Biochemist: How does a nanobody grip a surface where prolines and isoleucines lie among glutamates and arginines? It must cover the greasy patches without stranding the charges. Our target is an archaeal winged helix-turn-helix transcriptional regulator.

Target: MTYRLDRDVELLKRHLVILKTILENEPIGIIRISEITGYPQHKVRYSLRVLEQAGLIEPTPQGAITTGKVEETISEIKNALIKMVETCNDLIKFLEK

Starting nanobody: EVQLVESGGGLVQPGGSLRLSCAASGFDFGLYLMSWVRQAPGKGLEWVAVISHNGKYIDYVDSVKGRFTISRDNAKKSLYLQMNSLRAEDTAVYYCARYGFGEDMDSPYFGVRGQGTLVTVSS

Structural biologist: Every structure and binding outcome here is computed, not measured. Numbering runs sequentially along each chain, without an antibody scheme. Each round mutates the parent, the best binder so far.

Biochemist: Is Val50Phe/Gly100Thr a poorer binder than the start?

Structural biologist: No, it is predicted to be better, and becomes the parent. In CDR2, Val50 only grazes target Pro61, whereas phenylalanine rests against Thr60 and Pro61, plausibly filling a gap. Binder Asp59 also gains a hydrogen bond to target Gln62. Position 100 stays marginal, though neither mutation is tested alone.

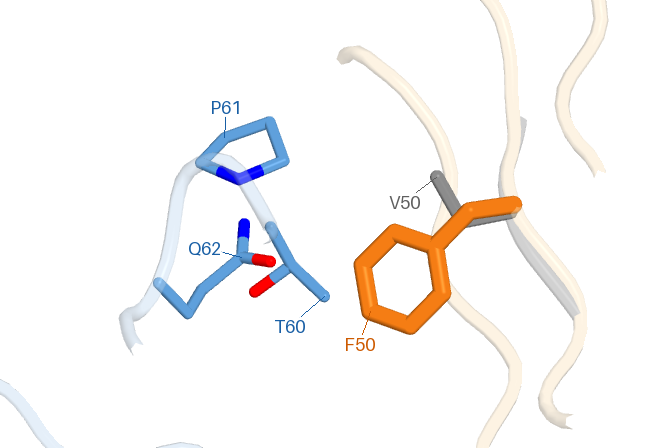
Val50Phe, with the old side chain gray, the new one orange, and target Thr60, Pro61 and Gln62 blue. The close-ups each come from a single predicted structure, whose polar contacts are dashed; the description keeps to bonds found in a majority of the models.

Biochemist: Is Leu33Ile/Phe101Val likely to harm binding?

Structural biologist: Yes, severe harm is predicted, with no reliable bound structure. The parent's Leu33 contacts target Glu58 and Ile65, while its Phe101 spans target Glu52 and Ile57 through Pro59. Valine probably cannot cover that span.

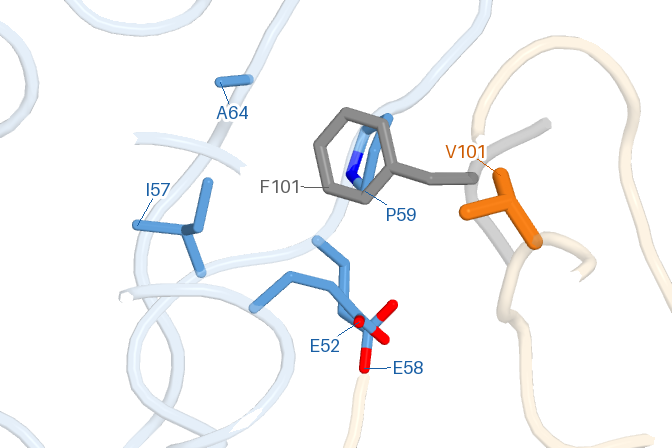
Phe101Val beside target Glu52, Ile57, Glu58 and Pro59.

Biochemist: Does Tyr32Asp/Ser52Arg bind less or more avidly?

Structural biologist: Far less avidly, by prediction, and its placement is uncertain. Binder Tyr32 lies against target Glu58 and Thr67, so aspartate may bring like charges together. Arginine may crowd the spot where binder Ser52 skims target Ile65.

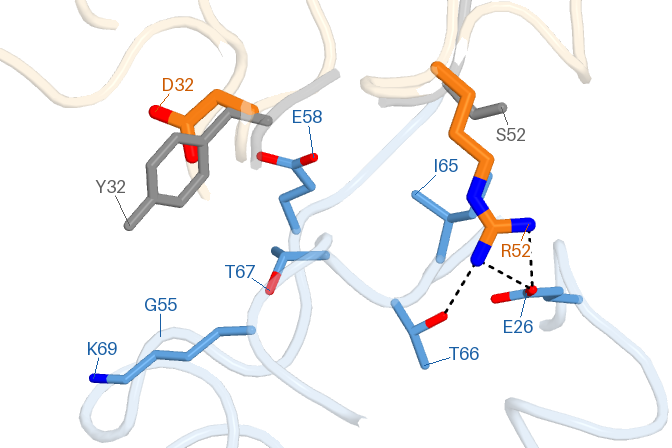
Tyr32Asp/Ser52Arg near target Glu58, Ile65 and Thr67.

Biochemist: Sort Leu31Ser/Asp104Tyr: stronger, weaker or unchanged?

Structural biologist: Much weaker in the prediction, without a trustworthy complex. Binder Leu31 and Asp104 make backbone hydrogen bonds with target Gly68 and Arg45, respectively. Such bonds could survive substitution, so they do not readily explain the loss.

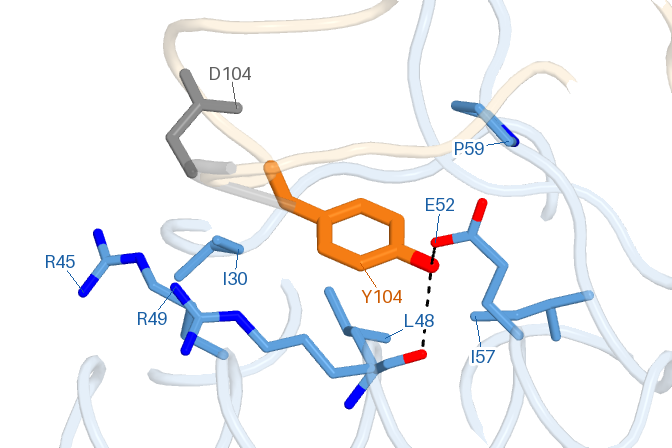
Asp104Tyr near target Arg45, Leu48 and Arg49.

Biochemist: Would Tyr57Ala/Glu103Asp hurt the interaction?

Structural biologist: Yes, it is expected to hurt badly, leaving no dependable pose. Alanine removes the ring touching target Glu26, Pro27 and Ile65. Binder Glu103 has a backbone hydrogen bond to target Arg49 that aspartate could keep, so I suspect the alanine more.

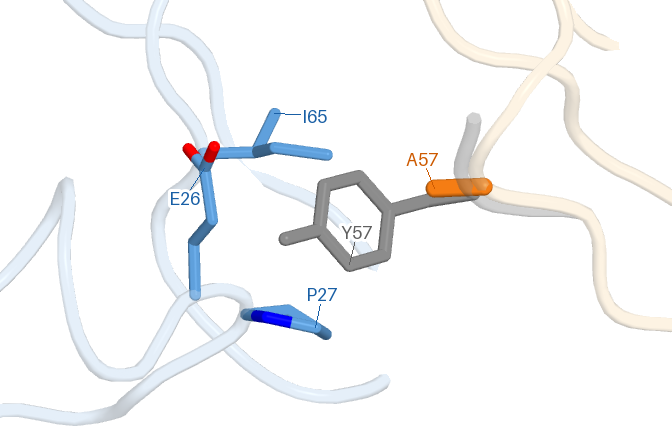
Tyr57Ala, laid onto the parent's pose, with target Glu26, Pro27 and Ile65.

Biochemist: Is Leu33Tyr/Phe50Tyr a poorer binder than the parent?

Structural biologist: Yes, far poorer as modelled, with no convincing placement. Leu33 meets target Ile65, and binder Phe50 covers target Thr60 and Pro61. Added bulk and hydroxyl groups may fit these spaces badly.

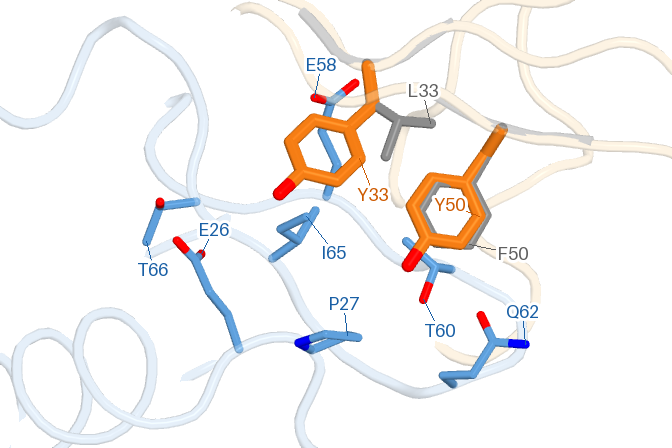
Leu33Tyr/Phe50Tyr, laid onto the parent's pose, with target Glu58, Thr60 and Ile65.

Biochemist: Is Tyr57Gln/Pro108Phe likely to be harmful?

Structural biologist: No, a benefit is predicted, and both mutations carry forward. Glutamine keeps contact with target Glu26 and Ile65 but releases Pro27. Binder Phe108 meets target Pro59, Thr60 and Pro61, as proline does. Aromatic faces stack well on proline rings, which may explain the gain, although glutamine could contribute.

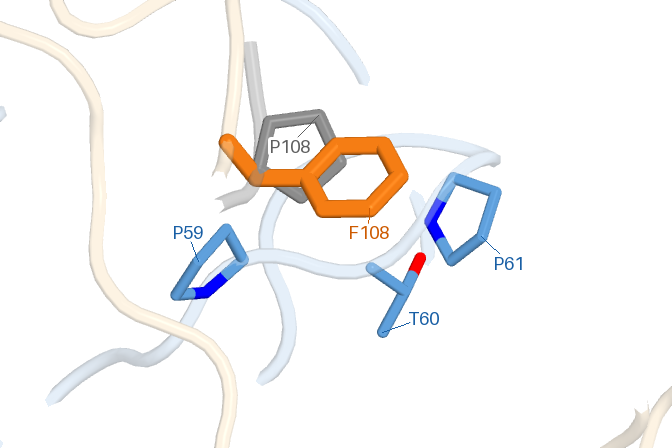
Pro108Phe beside target Pro59, Thr60 and Pro61.

Biochemist: Does Asp59Asn/Tyr99Arg bind less or more avidly?

Structural biologist: Much less avidly, as computed, and the complex is unresolved. Binder Asp59 only brushes target Gln62 in this parent, while its Tyr99 covers target Pro59 through Pro61. Burying arginine's charge on that largely nonpolar patch is probably costly.

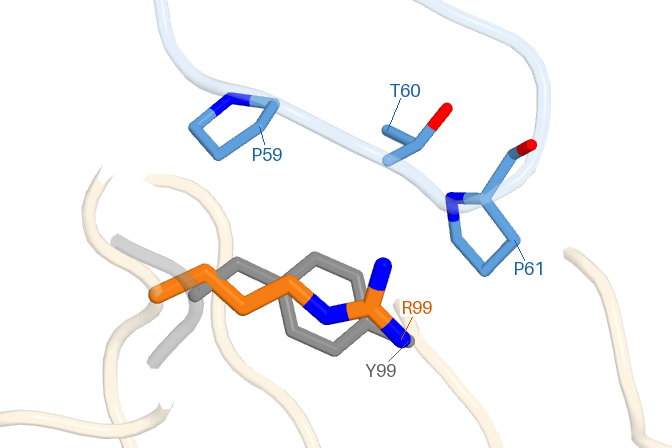
Tyr99Arg beside target Pro59, Thr60 and Pro61.

Biochemist: Where does Tyr99Phe/Thr100Ser fall: stronger, weaker or unchanged?

Structural biologist: Stronger by prediction, making it the parent. Phe99 keeps tyrosine's contacts, and Ser100, like threonine, hardly reaches target Pro59. Shedding the ring's hydroxyl may ease burial, but the contacts do not explain the improvement.

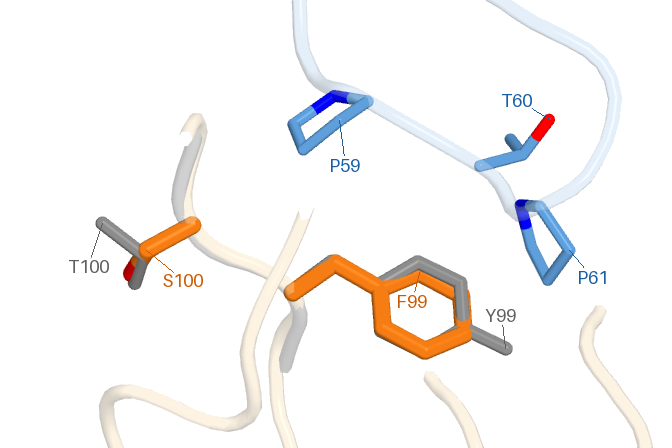
Tyr99Phe/Thr100Ser with target Pro59, Thr60 and Pro61.

Biochemist: Would Phe101Met/Phe108Ile hurt the interaction?

Structural biologist: Yes, the predicted loss is large. Met101 retains target Pro59 and adds Thr60, but gives up Glu52, Ile57, Glu58 and Ala64. Binder Ile108 makes no lasting contact. Hydrophobicity alone apparently cannot replace this pair of rings.

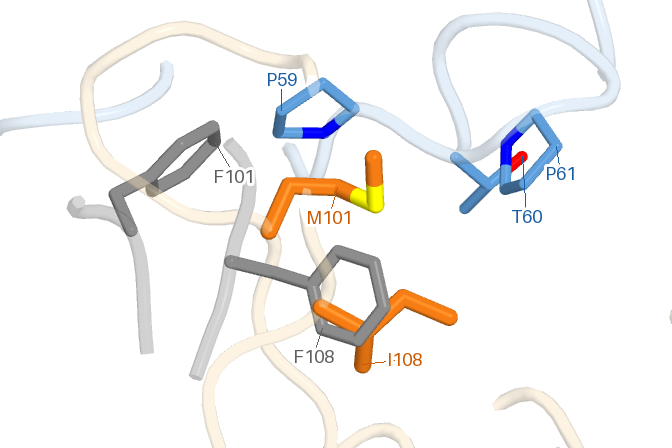
Phe101Met/Phe108Ile, with the parent laid onto the new pose, near target Pro59, Thr60 and Pro61.

Biochemist: Is Phe50Val/Met105Pro a poorer binder?

Structural biologist: Yes, it is predicted to be far poorer and cannot be placed reliably. Valine removes the ring covering target Thr60 through Gln62. Binder Met105 lies along a target helix, against Arg45, Leu48, Arg49 and Glu52; proline lacks its reach and may distort CDR3.

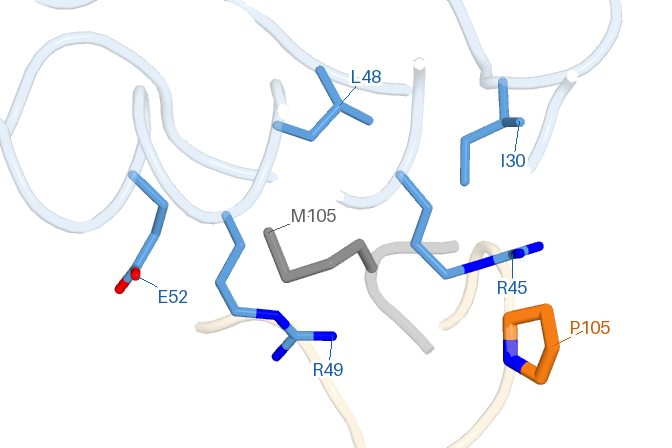
Met105Pro, laid onto the parent's pose, with target Arg45, Leu48, Arg49 and Glu52.

Biochemist: Is Asp59Asn/Met105Gly likely to harm binding?

Structural biologist: Yes, great harm is expected. Asparagine still touches target Gln62 but loses the hydrogen bond. Glycine merely skims target Ile30, Arg45 and Leu48, probably uncovering the surface that methionine buries.

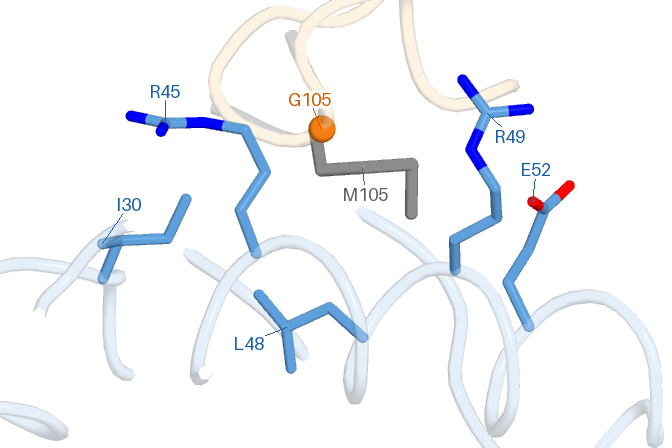
Met105Gly near target Ile30, Arg45 and Leu48.

Biochemist: Does Arg98Tyr/Phe108Ser bind less or more avidly?

Structural biologist: Less avidly, as modelled. Tyrosine forfeits binder Arg98's salt bridge to target Glu58 and finds no stable partner. Serine keeps target Pro59 but loses Pro61. Either loss could matter.

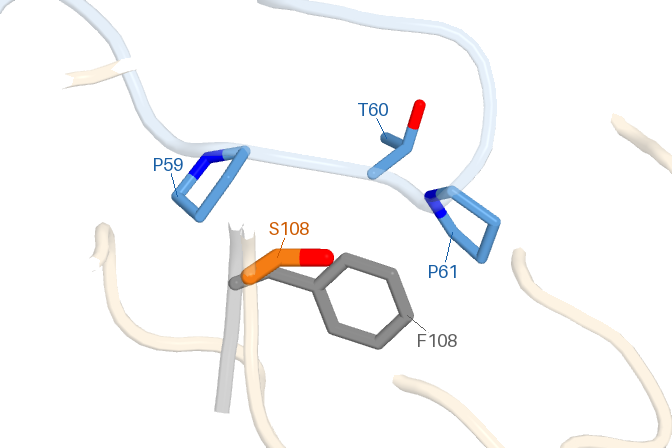
Phe108Ser beside target Pro59, Thr60 and Pro61.

Biochemist: Sort Gln57Tyr/Met105Gly: stronger, weaker or unchanged?

Structural biologist: Weaker, by prediction. Tyrosine adds target Glu26 and Pro27 to glutamine's Ile65 contact, and binder Asp106 gains a salt bridge to target Arg45. These apparently fail to repay methionine's lost packing on the helix.

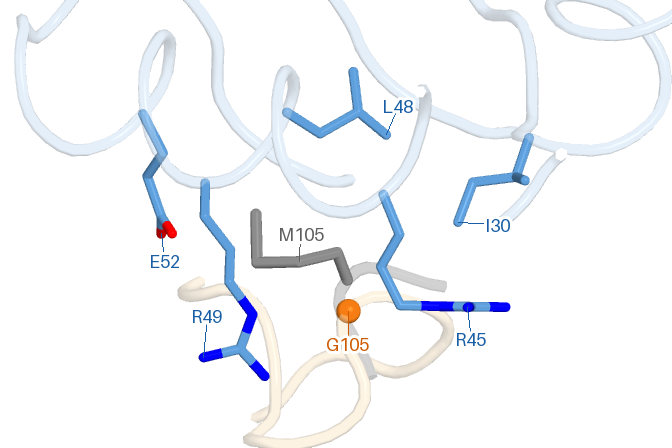
Met105Gly with target Arg45, Leu48, Arg49 and Glu52.

Biochemist: Would Phe101Leu/Met105Gly hurt the interaction?

Structural biologist: Yes, it is predicted to. Leucine shifts toward target Leu48 and Arg49, which glycine scarcely reaches, keeping Glu52 and Pro59 but leaving Ile57, Glu58 and Ala64. It seems to patch the helix at the strands' expense.

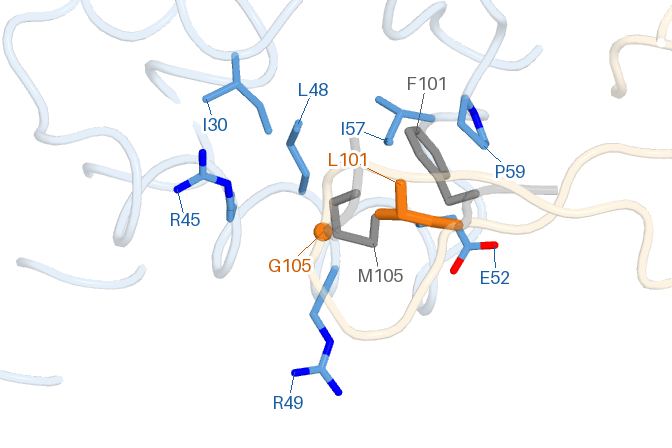
Phe101Leu/Met105Gly near target Leu48, Arg49, Glu52 and Pro59.

Biochemist: Is Tyr32His/Glu103Asp a poorer binder?

Structural biologist: No, it is predicted to be about equivalent, so the parent stays. Histidine trades contact with target Thr67 for a hydrogen bond to Glu58. Aspartate preserves the backbone bond to target Arg49, which supports suspecting alanine in the Tyr57Ala/Glu103Asp round.

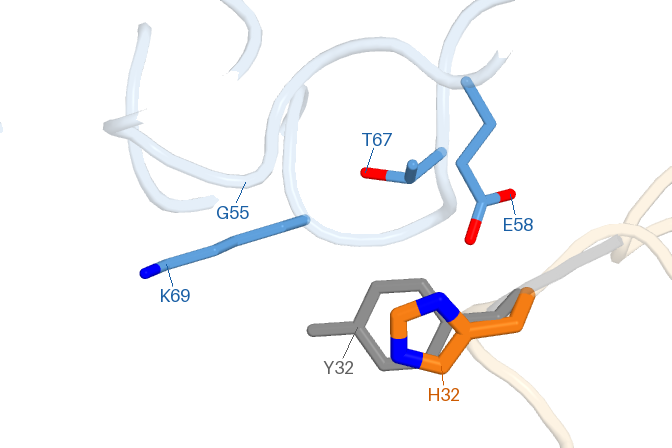
Tyr32His beside target Glu58 and Thr67.

Biochemist: Which design ranks highest overall?

Structural biologist: The one carrying Val50Phe/Tyr57Gln/Tyr99Phe/Gly100Ser/Pro108Phe. It is predicted to bind far better than the start, with a confidently modelled interface.

Its sequence: EVQLVESGGGLVQPGGSLRLSCAASGFDFGLYLMSWVRQAPGKGLEWVAFISHNGKQIDYVDSVKGRFTISRDNAKKSLYLQMNSLRAEDTAVYYCARFSFGEDMDSFYFGVRGQGTLVTVSS

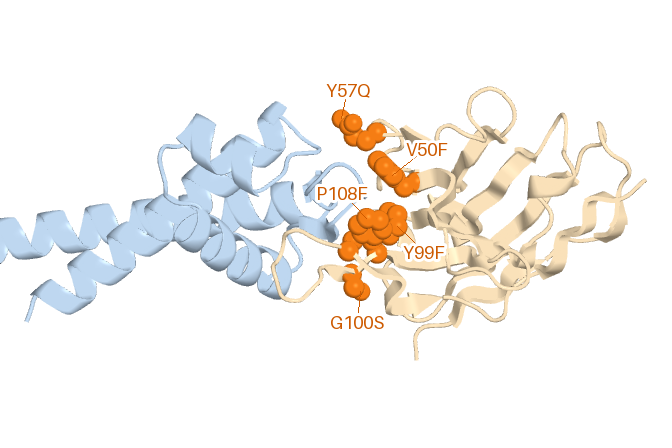
The final complex, with the target pale blue, the binder pale orange, and side chains differing from the start as orange spheres.

Biochemist: What does this target want from a binder?

Structural biologist: The predictions favor phenylalanines at binder positions 50, 99 and 108 around target Pro59 through Pro61, another at binder position 101 bridging helix and strand, and a long nonpolar side chain like Met105 along the helix. They also favor keeping polar partners: binder Arg98 for target Glu58, and binder Asp59 for target Gln62. In the binder, position 32 accepts tyrosine or histidine, 57 glutamine or tyrosine, and 103 either acid.

They disfavor shrinking those phenylalanines, stripping Met105, enlarging positions 33 and 50 together, or placing charge against the target's prolines or an acid beside its Glu58. Because the mutations come in pairs, each single-position preference remains an inference.